Shaping a nanobody against a thioredoxin

The starting design is a 117-residue nanobody, modelled against a thioredoxin from an Akkermansiaceae bacterium.

Target: MALKEVTESTFEAEVLNSPVPVMVDFWATWCGTCKMMMPAVEQVGAALAAEAKVVKVDAGQPAGQAIAVRYGVRSLPTFIVFKGGEAVTTITGMTTKDKLIAAIKAA

Starting nanobody: QVQLVESGGGLVQAGDSLRLSCAASGRTSIRGPMGWFRQAPGKERERVASIGWDGSDTDYADSVKGRFTISRDNAKRTLYLQMNTLKPEDTAVYYCAAFDSSGFLYWGQGTQVTVSS

Modelled complex:
Amino acid sequence: MALKEVTESTFEAEVLNSPVPVMVDFWATWCGTCKMMMPAVEQVGAALAAEAKVVKVDAGQPAGQAIAVRYGVRSLPTFIVFKGGEAVTTITGMTTKDKLIAAIKAA
Amino acid sequence: QVQLVESGGGLVQAGDSLRLSCAASGRTSIRGPMGWFRQAPGKERERVASIGWDGSDTDYADSVKGRFTISRDNAKRTLYLQMNTLKPEDTAVYYCAAFDSSGFLYWGQGTQVTVSS
């Protein structure tokens, strides 16, 4: 199931004001490792759909870059778990489905 | 690696114009959006303007709309900010930022803009 793309205009409602934890996948269309990870990230979203949200932010676009800068993203891909309006976990670079699931559940 | 160097800052009077430049050097290409950010004394850093790789997808903070224009020249690997009708509230250190083609975010050292009334 394709992940919802979040932009600067929807970030507060979809991520910061979410009643459940949200993992944000910061990516870009020209980022090969980001695209390699996308199937696993989609599987994480499906596996945890009852208890969490997984969304993506296209940092290859100006609005997505603004969000990435705000949360200290220095490279792609980066995964940030938000809970209660706060960034609580950051995972940078290639990782596994299991590590992403664990990070979300620990939030 | 990429190095970003801002230039064009200075001390000006309210109503004046300035043009900032941000030159990218290094072997890795700039692939993503570029943007101007600023930080005034005692305030958080804020986005001023951003532009997509092909120059067509621009975004501006409300406080600068109609006064500032962002542009880029990919052949020169340079980002510009034309700042017209400057106000004392525009006083800040201005930074450029960009992603390189490997997905790393780079920042310049910043250039000071001071607008006196």
């Amino acid at each position: 199931m394709a992940l919802k793309e979040v932009t600067e205009s929807t970030f507060e409602a979809e991520v910061l004001n979410s009643p459940v934890p949200v993992m944000v996948d910061f990516w870009a269309t020209w980022c090969g490792t980001c695209k390699m990870m996308m199937p696993a990230v989609e599987q994480v979203g499906a596996a945890l759909a009852a208890e969490a949200k997984v969304v993506k932010v296209d940092a290859g676009q100006p609005a997505g870059q603004a969000i990435a800068v705000r949360y200290g993203v220095r490279s792609l891909p980066t995964f940030i778990v938000f809970k209660g309006g706060e960034a609580v976990t950051t995972i940078t670079g290639m990782t596994t489905k299991d590590k992403l699931i664990a990070a979300i559940k620990a939030a | 690696q990429v190095q970003l160097v801002e230039s064009g800052g200075g001390l000006v009077q309210a109503g004046d114009s300035l043009r900032l430049s941000c030159a990218a050097s290094g072997r890795t290409s700039i692939r993503g959006p570029m943007g101007w950010f600023r930080q005034a004394p005692g305030k958080e850093r804020e986005r001023v303007a951003s532009i997509g790789w092909d120059g067509s997808d621009t975004d501006y903070a409300d406080s600068v709309k109609g006064r500032f224009t962002i542009s880029r020249d990919n052949a020169k690997r340079t980002l510009y900010l034309q700042m017209n009708t400057l106000k004392p509230e525009d006083t800040a250190v201005y930074y450029c930022a960009a992603f390189d083609s490997s997905g790393f975010l780079y920042w310049g050292q910043g250039t000071q803009v001071t607008v006196s009334s």

Numbering runs sequentially along each chain, with no antibody scheme. The nanobody's CDR3 forms backbone hydrogen bonds with the target's loop residues Arg74 and Leu76, while CDR1 and CDR2 cover the target's Trp30 and its stretch from Gly60 to Gln65. From the framework, Phe37 and Trp107 rest on the target's Val69, and Arg47 forms a salt bridge with the target's Glu8.

All structures and binding effects here are computed, not measured, and may be mistaken. Each mutant changes the nanobody and is compared with the reference, the best design so far.

1. Q: Would glutamate in place of Gly35 hurt the binder's grip? A: Yes, it is predicted to weaken binding. This CDR1 glycine only grazes the target's Gln65, and the mutant has no reliable pose. A charged side chain may be hard to accommodate where there was none.

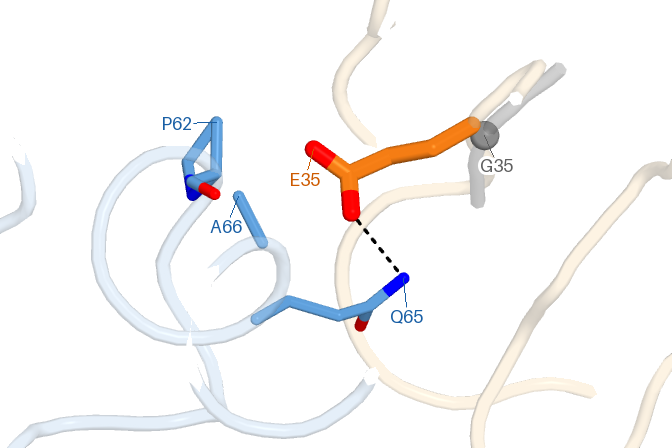
Glutamate in place of Gly35 near the target's Pro62, Gln65 and Ala66, with the old side chain gray, the new one orange and target residues blue. Only one of the repeated predictions is pictured each time, with dashes for its possible hydrogen bonds; the description keeps to bonds found in a majority of the models.

2. Q: Which way, if any, would tryptophan in place of Pro33 move binding? A: Downward, by prediction. This CDR1 proline nestles against the target's Gly60, Gln61, Pro62 and Gln65, and its backbone hydrogen-bonds to Gln65. Tryptophan leaves no convincing pose, suggesting that the compact ring suits this spot.

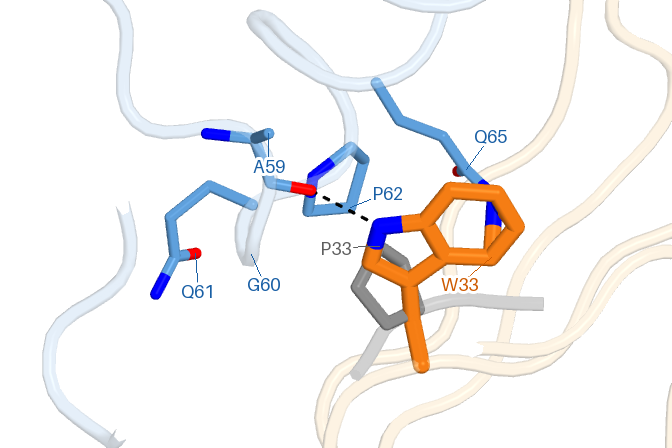
Tryptophan in place of Pro33, with the target's Ala59 to Pro62 and Gln65.

3. Q: What is the expected effect of arginine in place of Phe104? A: It is expected to enhance binding, and this mutant becomes the reference. In CDR3, phenylalanine lies against the target's Ser75, whereas arginine only brushes Arg74 and Ser75. These contacts do not explain the gain.

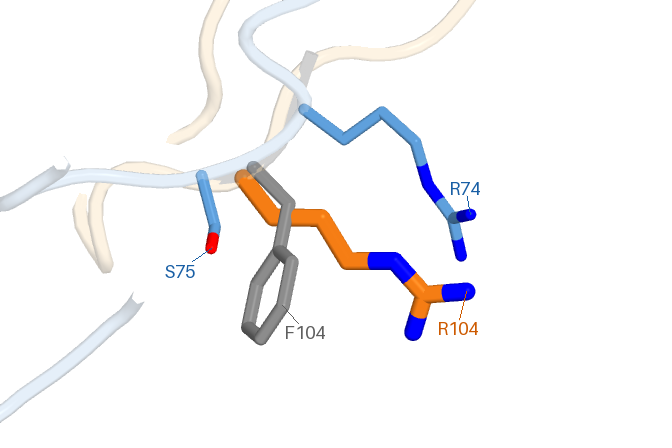
Arginine in place of Phe104, beside the target's Arg74 and Ser75.

4. Q: Do leucine in place of Met34, valine in place of Ile51 and glycine in place of Leu105 make a better binder? A: No, it is predicted to be far worse, with no dependable pose. Met34 and Ile51 hardly touch the target, but Leu105 both packs and makes a backbone hydrogen bond with the target's Arg74. Glycine could loosen that attachment, though the three changes cannot be separated.

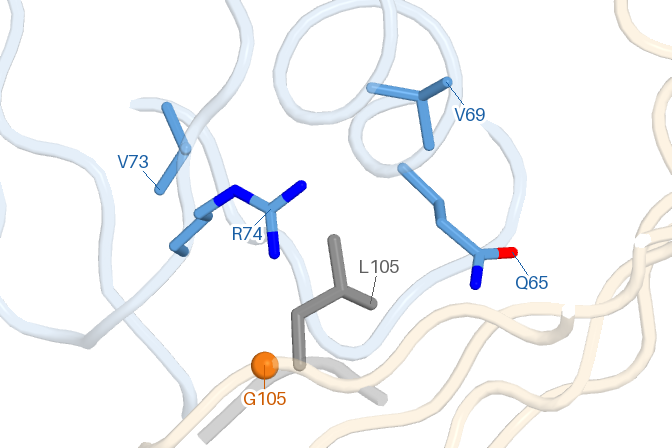
Glycine in place of Leu105, with the target's Gln65, Val69, Val73 and Arg74.

5. Q: Would arginine in place of Gly32 hurt the grip? A: Yes, predicted binding weakens sharply. This CDR1 glycine just skims the target's Trp30, and the mutant finds no trustworthy pose. So faint an original contact does not explain the loss.

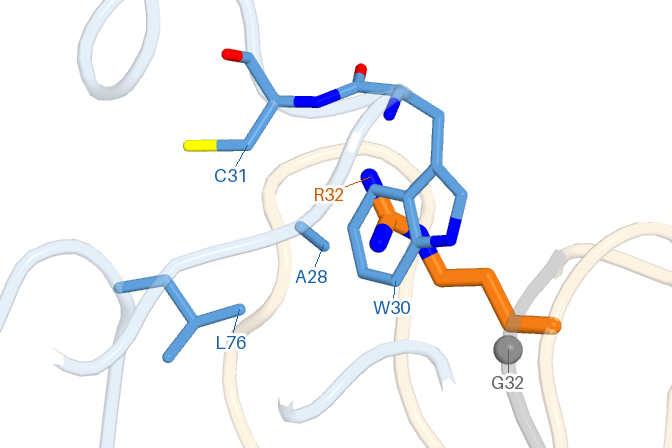
Arginine in place of Gly32, laid onto the reference pose near the target's Trp30, Cys31 and Leu76.

6. Q: Which way would isoleucine in place of Gly103 move binding? A: Steeply downward in the prediction. Gly103 in CDR3 pairs its backbone with that of the target's Leu76, and the mutant has no reliable pose. A bulky, branched side chain probably keeps the two backbones apart.

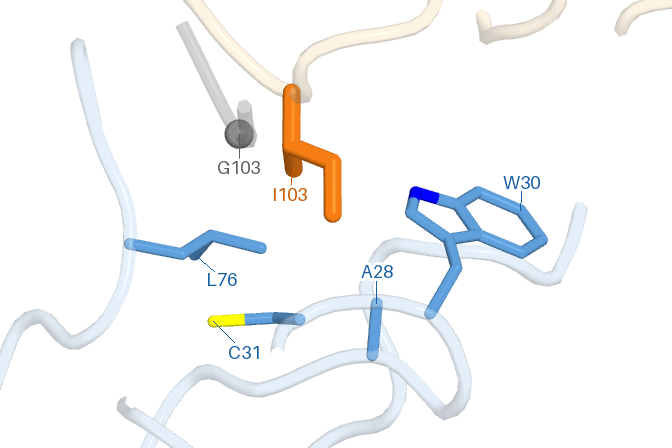
Isoleucine in place of Gly103, near the target's Trp30, Cys31 and Leu76.

7. Q: What should we expect from valine in place of Pro33? A: Diminished binding is expected. Valine keeps all four of proline's target neighbours, and the binder's Phe37 gains contact with the target's Gln65, but the backbone hydrogen bond from position 33 to Gln65 disappears. Proline's rigidity may hold the loop in shape for that bond.

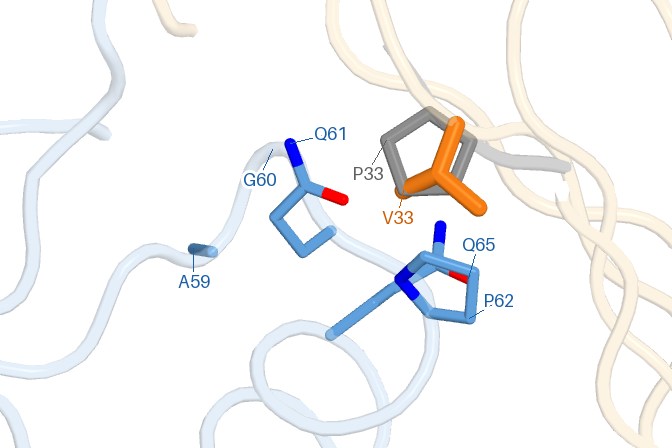
Valine in place of Pro33, with the target's Ala59 to Pro62 and Gln65.

8. Q: Is a mutant with histidine in place of Ser50, glutamate in place of Asp57 and asparagine in place of Arg104 the better binder? A: No, it is predicted to be much worse and lacks a convincing pose. Ser50 and Asp57 in CDR2 both rest on the target's Pro62, while Arg104 is peripheral. Enlarging both CDR2 residues may crowd that proline, but no single change can be blamed.

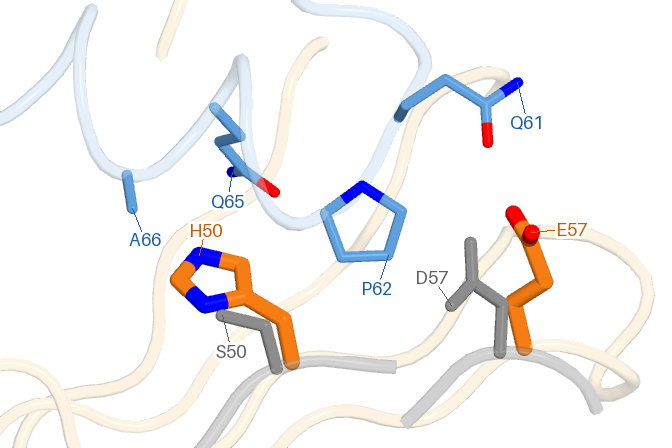
Histidine in place of Ser50 and glutamate in place of Asp57, near the target's Gln61, Pro62, Gln65 and Ala66.

9. Q: Would lysine in place of Ser102 hurt the grip? A: Yes, binding is predicted to weaken. Either residue at this CDR3 position makes only glancing contact with the target's Leu76. Lysine adds a charge without gaining a partner, but the contacts offer no clear cause.

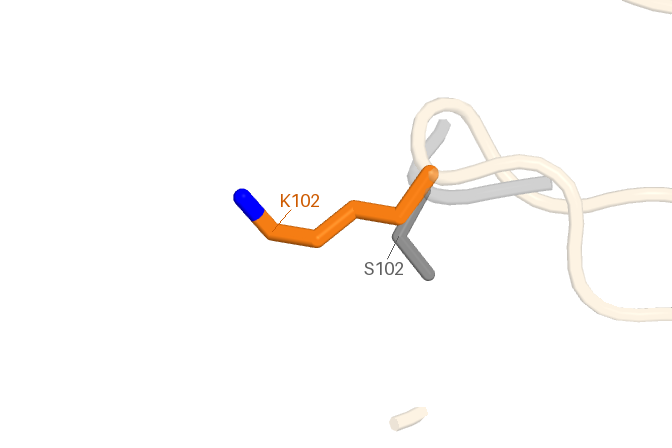
Lysine in place of Ser102, with no target residue close enough to be drawn.

10. Q: In what direction would histidine in place of Gly103 move binding? A: Far downward, as modelled. The reference's backbone bond to the target's Leu76 gives way to an uncertain pose. Histidine differs chemically from isoleucine yet fares similarly, which points to bulk as the problem.

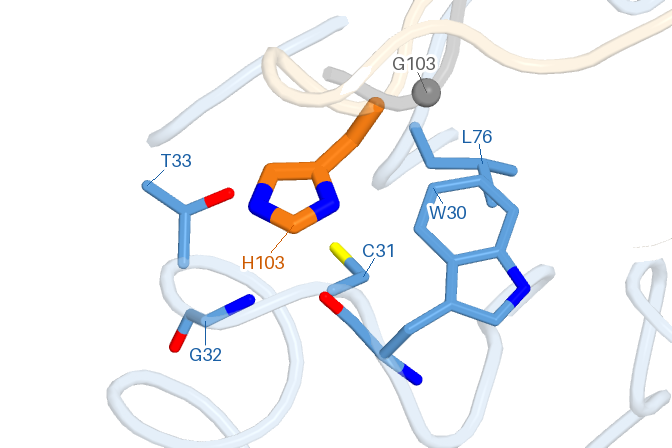
Histidine in place of Gly103, with the target's Trp30 to Thr33 and Leu76.

11. Q: What is the expected effect of leucine in place of Gly32, glutamine in place of Ser50 and asparagine in place of Gly52? A: Binding is expected to fall greatly, and no dependable pose emerges. In the reference, Gly32 grazes the target's Trp30, while Ser50 and, faintly, Gly52 meet the target's Pro62. All three grow, so crowding is plausible, though its location is unclear.

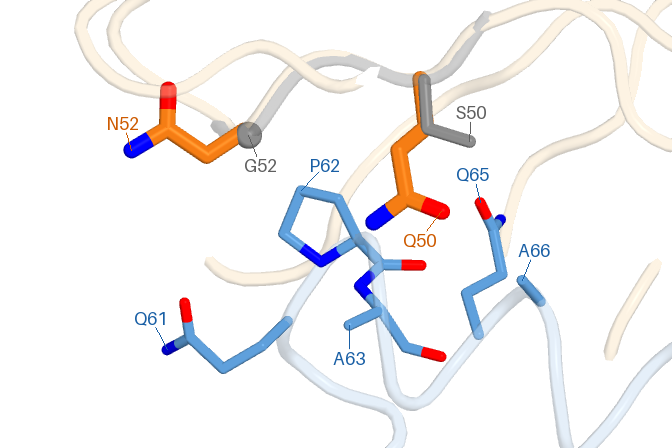
Glutamine in place of Ser50 and asparagine in place of Gly52, laid onto the reference pose near the target's Gln61, Pro62 and Gln65.

12. Q: Do glycine in place of Arg31, valine in place of Ser50 and leucine in place of Asp57 make a better binder? A: No, the prediction is far worse, with no settled pose. The mutant removes the CDR1 side chain lying on the target's Trp30 and makes two polar neighbours of the target's Pro62 hydrophobic. Either could be costly.

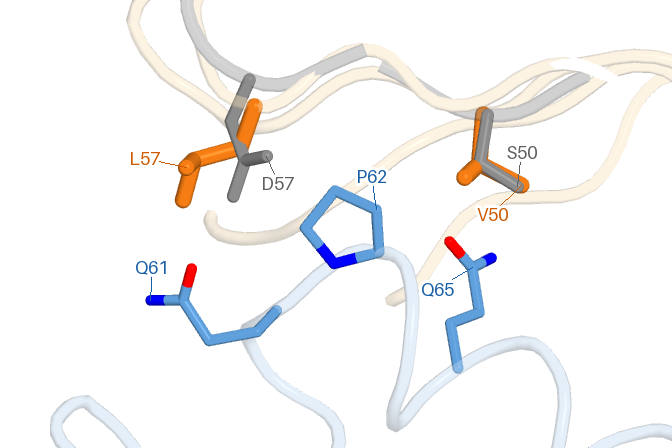
Leucine in place of Asp57 and valine in place of Ser50, near the target's Gln61, Pro62 and Gln65.

13. Q: Would lysine in place of Gly32, valine in place of Gly52 and tyrosine in place of Gly103 hurt the grip? A: Yes, the predicted loss is large, and the pose is unreliable. These glycines sit by the target's Trp30, Pro62 and Leu76, respectively. Tyrosine fits the pattern of bulk failing at 103, although the other changes may contribute.

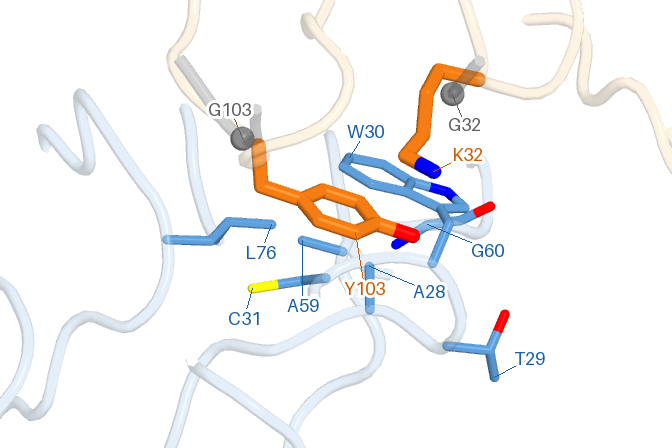
Tyrosine in place of Gly103 and lysine in place of Gly32, laid onto the reference pose near the target's Trp30, Cys31 and Leu76.

14. Q: Which way would alanine in place of Gly103 move binding? A: Upward, by prediction, making this the new reference. Alanine keeps the backbone hydrogen bond to the target's Leu76 and adds packing against the target's Trp30, Cys31 and Leu76. A methyl group appears to fill a small hydrophobic space that larger side chains overfill.

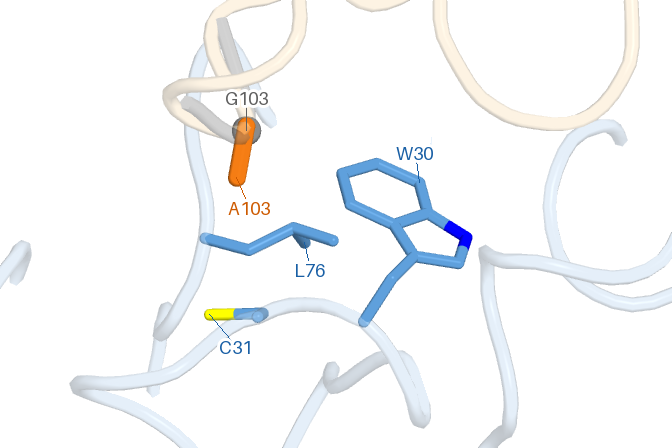
Alanine in place of Gly103, with the target's Trp30, Cys31 and Leu76.

15. Q: What should we expect from asparagine in place of Thr28, glutamate in place of Gly32 and serine in place of Asp57? A: Enhanced binding is expected, and all three carry forward into the reference. Position 28 makes no lasting contact before or after, while Glu32 gains a backbone hydrogen bond to the target's Trp30. Ser57 eases off the target's Pro62 as the binder's Asp59 settles against it. Ser50 now hydrogen-bonds to the target's Gln65 and Phe37 packs there, though Ala103 loses the target's Cys31. The new bonds may account for the gain, but no change can take sole credit.

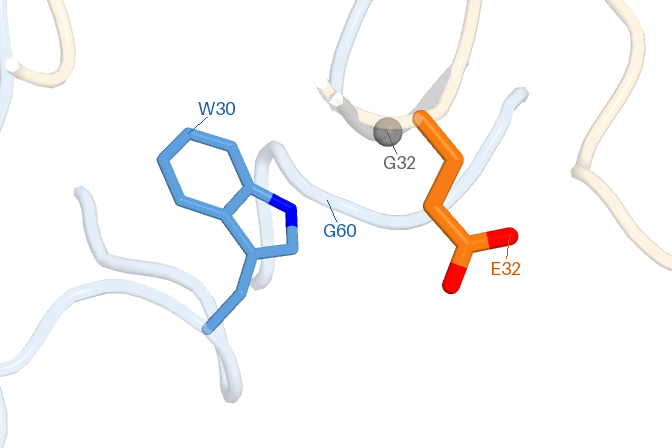
Glutamate in place of Gly32, near the target's Trp30 and Gly60.

16. Q: On this reference, does valine in place of Pro33 give a better binder? A: No, it is predicted to be far worse. Valine keeps the target's Gly60 and Gln65 but loses Gln61, Pro62 and the backbone bond. Next door, Glu32 trades its hydrogen bond to the target's Trp30 for packing, and Ser57 returns to the target's Pro62. Proline seems to position its neighbour as well as itself.

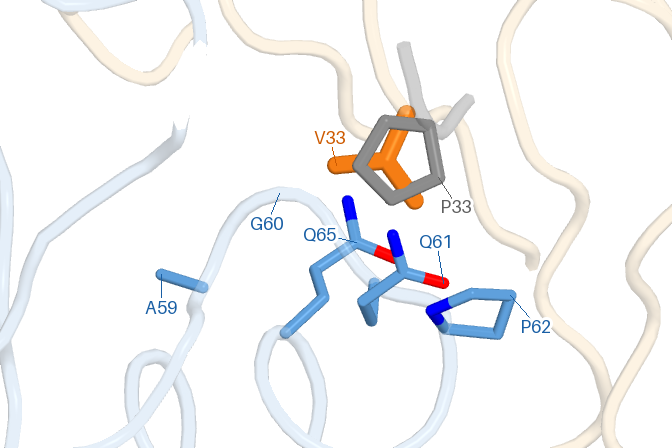
Valine in place of Pro33, with the target's Ala59 to Pro62 and Gln65.

17. Q: Would aspartate in place of Gly52 hurt the grip? A: Yes, predicted binding drops substantially. This CDR2 glycine scarcely reaches the target's Pro62, yet the mutant has no credible pose. Asparagine and valine here also appeared in poor combinations, so the loop may need glycine's small size or flexibility.

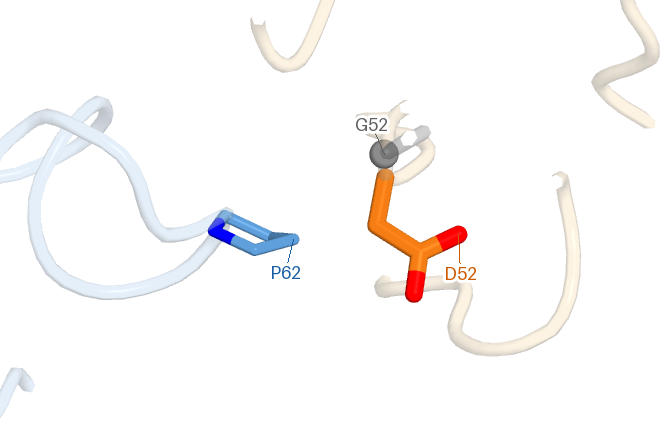
Aspartate in place of Gly52, near the target's Pro62.

18. Q: In what direction would leucine in place of Arg31 move binding? A: Downward, as modelled. Arginine lies against the target's Trp30, while leucine makes no steady contact. Glu32's hydrogen bond to that tryptophan gives way to packing, and Pro33 loses the target's Gly60 and Gln61. New contacts with the target's Gln65, through Met34 packing and an Ile51 backbone bond, apparently do not compensate. Arginine's long reach may help seat CDR1.

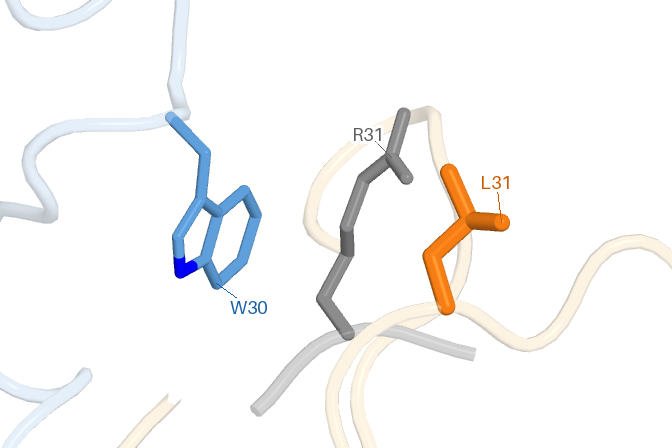
Leucine in place of Arg31, near the target's Trp30.

The best design overall is mutant 15, which carries Asn28, Glu32, Ser57, Ala103 and Arg104. It is predicted to bind far better than the start, with a confidently modelled interface.

Final nanobody: QVQLVESGGGLVQAGDSLRLSCAASGRNSIREPMGWFRQAPGKERERVASIGWDGSSTDYADSVKGRFTISRDNAKRTLYLQMNTLKPEDTAVYYCAAFDSSARLYWGQGTQVTVSS

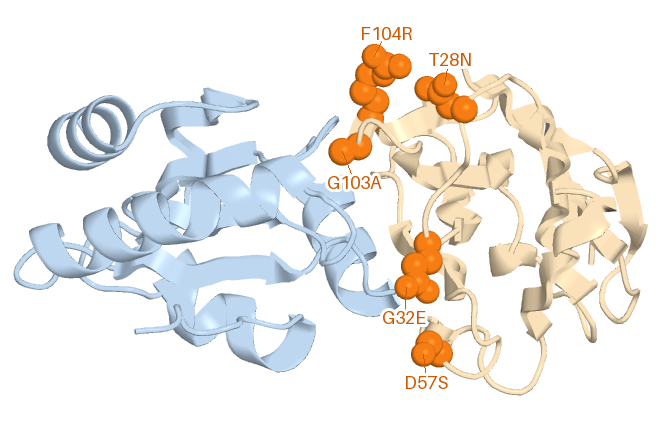
The whole final complex, with the target pale blue, the binder pale orange and side chains that differ from the start as orange spheres.

What does this target want from a binder? The predictions favor a CDR3 whose backbone pairs with the target's Arg74 and Leu76, with leucine retained at 105 and a tiny hydrophobic side chain, alanine, at 103. Arginine is preferred to phenylalanine at 104, for reasons that remain unclear.

In CDR1, they favor Arg31 against the target's Trp30 and a rigid Pro33 against the patch from Gly60 to Gln65. Glu32 between them and the small, polar Ser50 and Ser57 in CDR2 belong to the best design, though none was tested alone. Also present throughout, but never varied, are Phe99 by the target's Trp30 and Leu76, the aromatic Phe37 and Trp107 on its Val69, and Arg47 paired with its Glu8.

The predictions argue against bulk at 103, replacing Pro33, arginine at 32, lysine at 102 and acidic side chains at Gly35 or Gly52. Every combination that enlarged Ser50 also fared poorly. Overall, they favor modest additions that leave the backbone hydrogen bonds intact.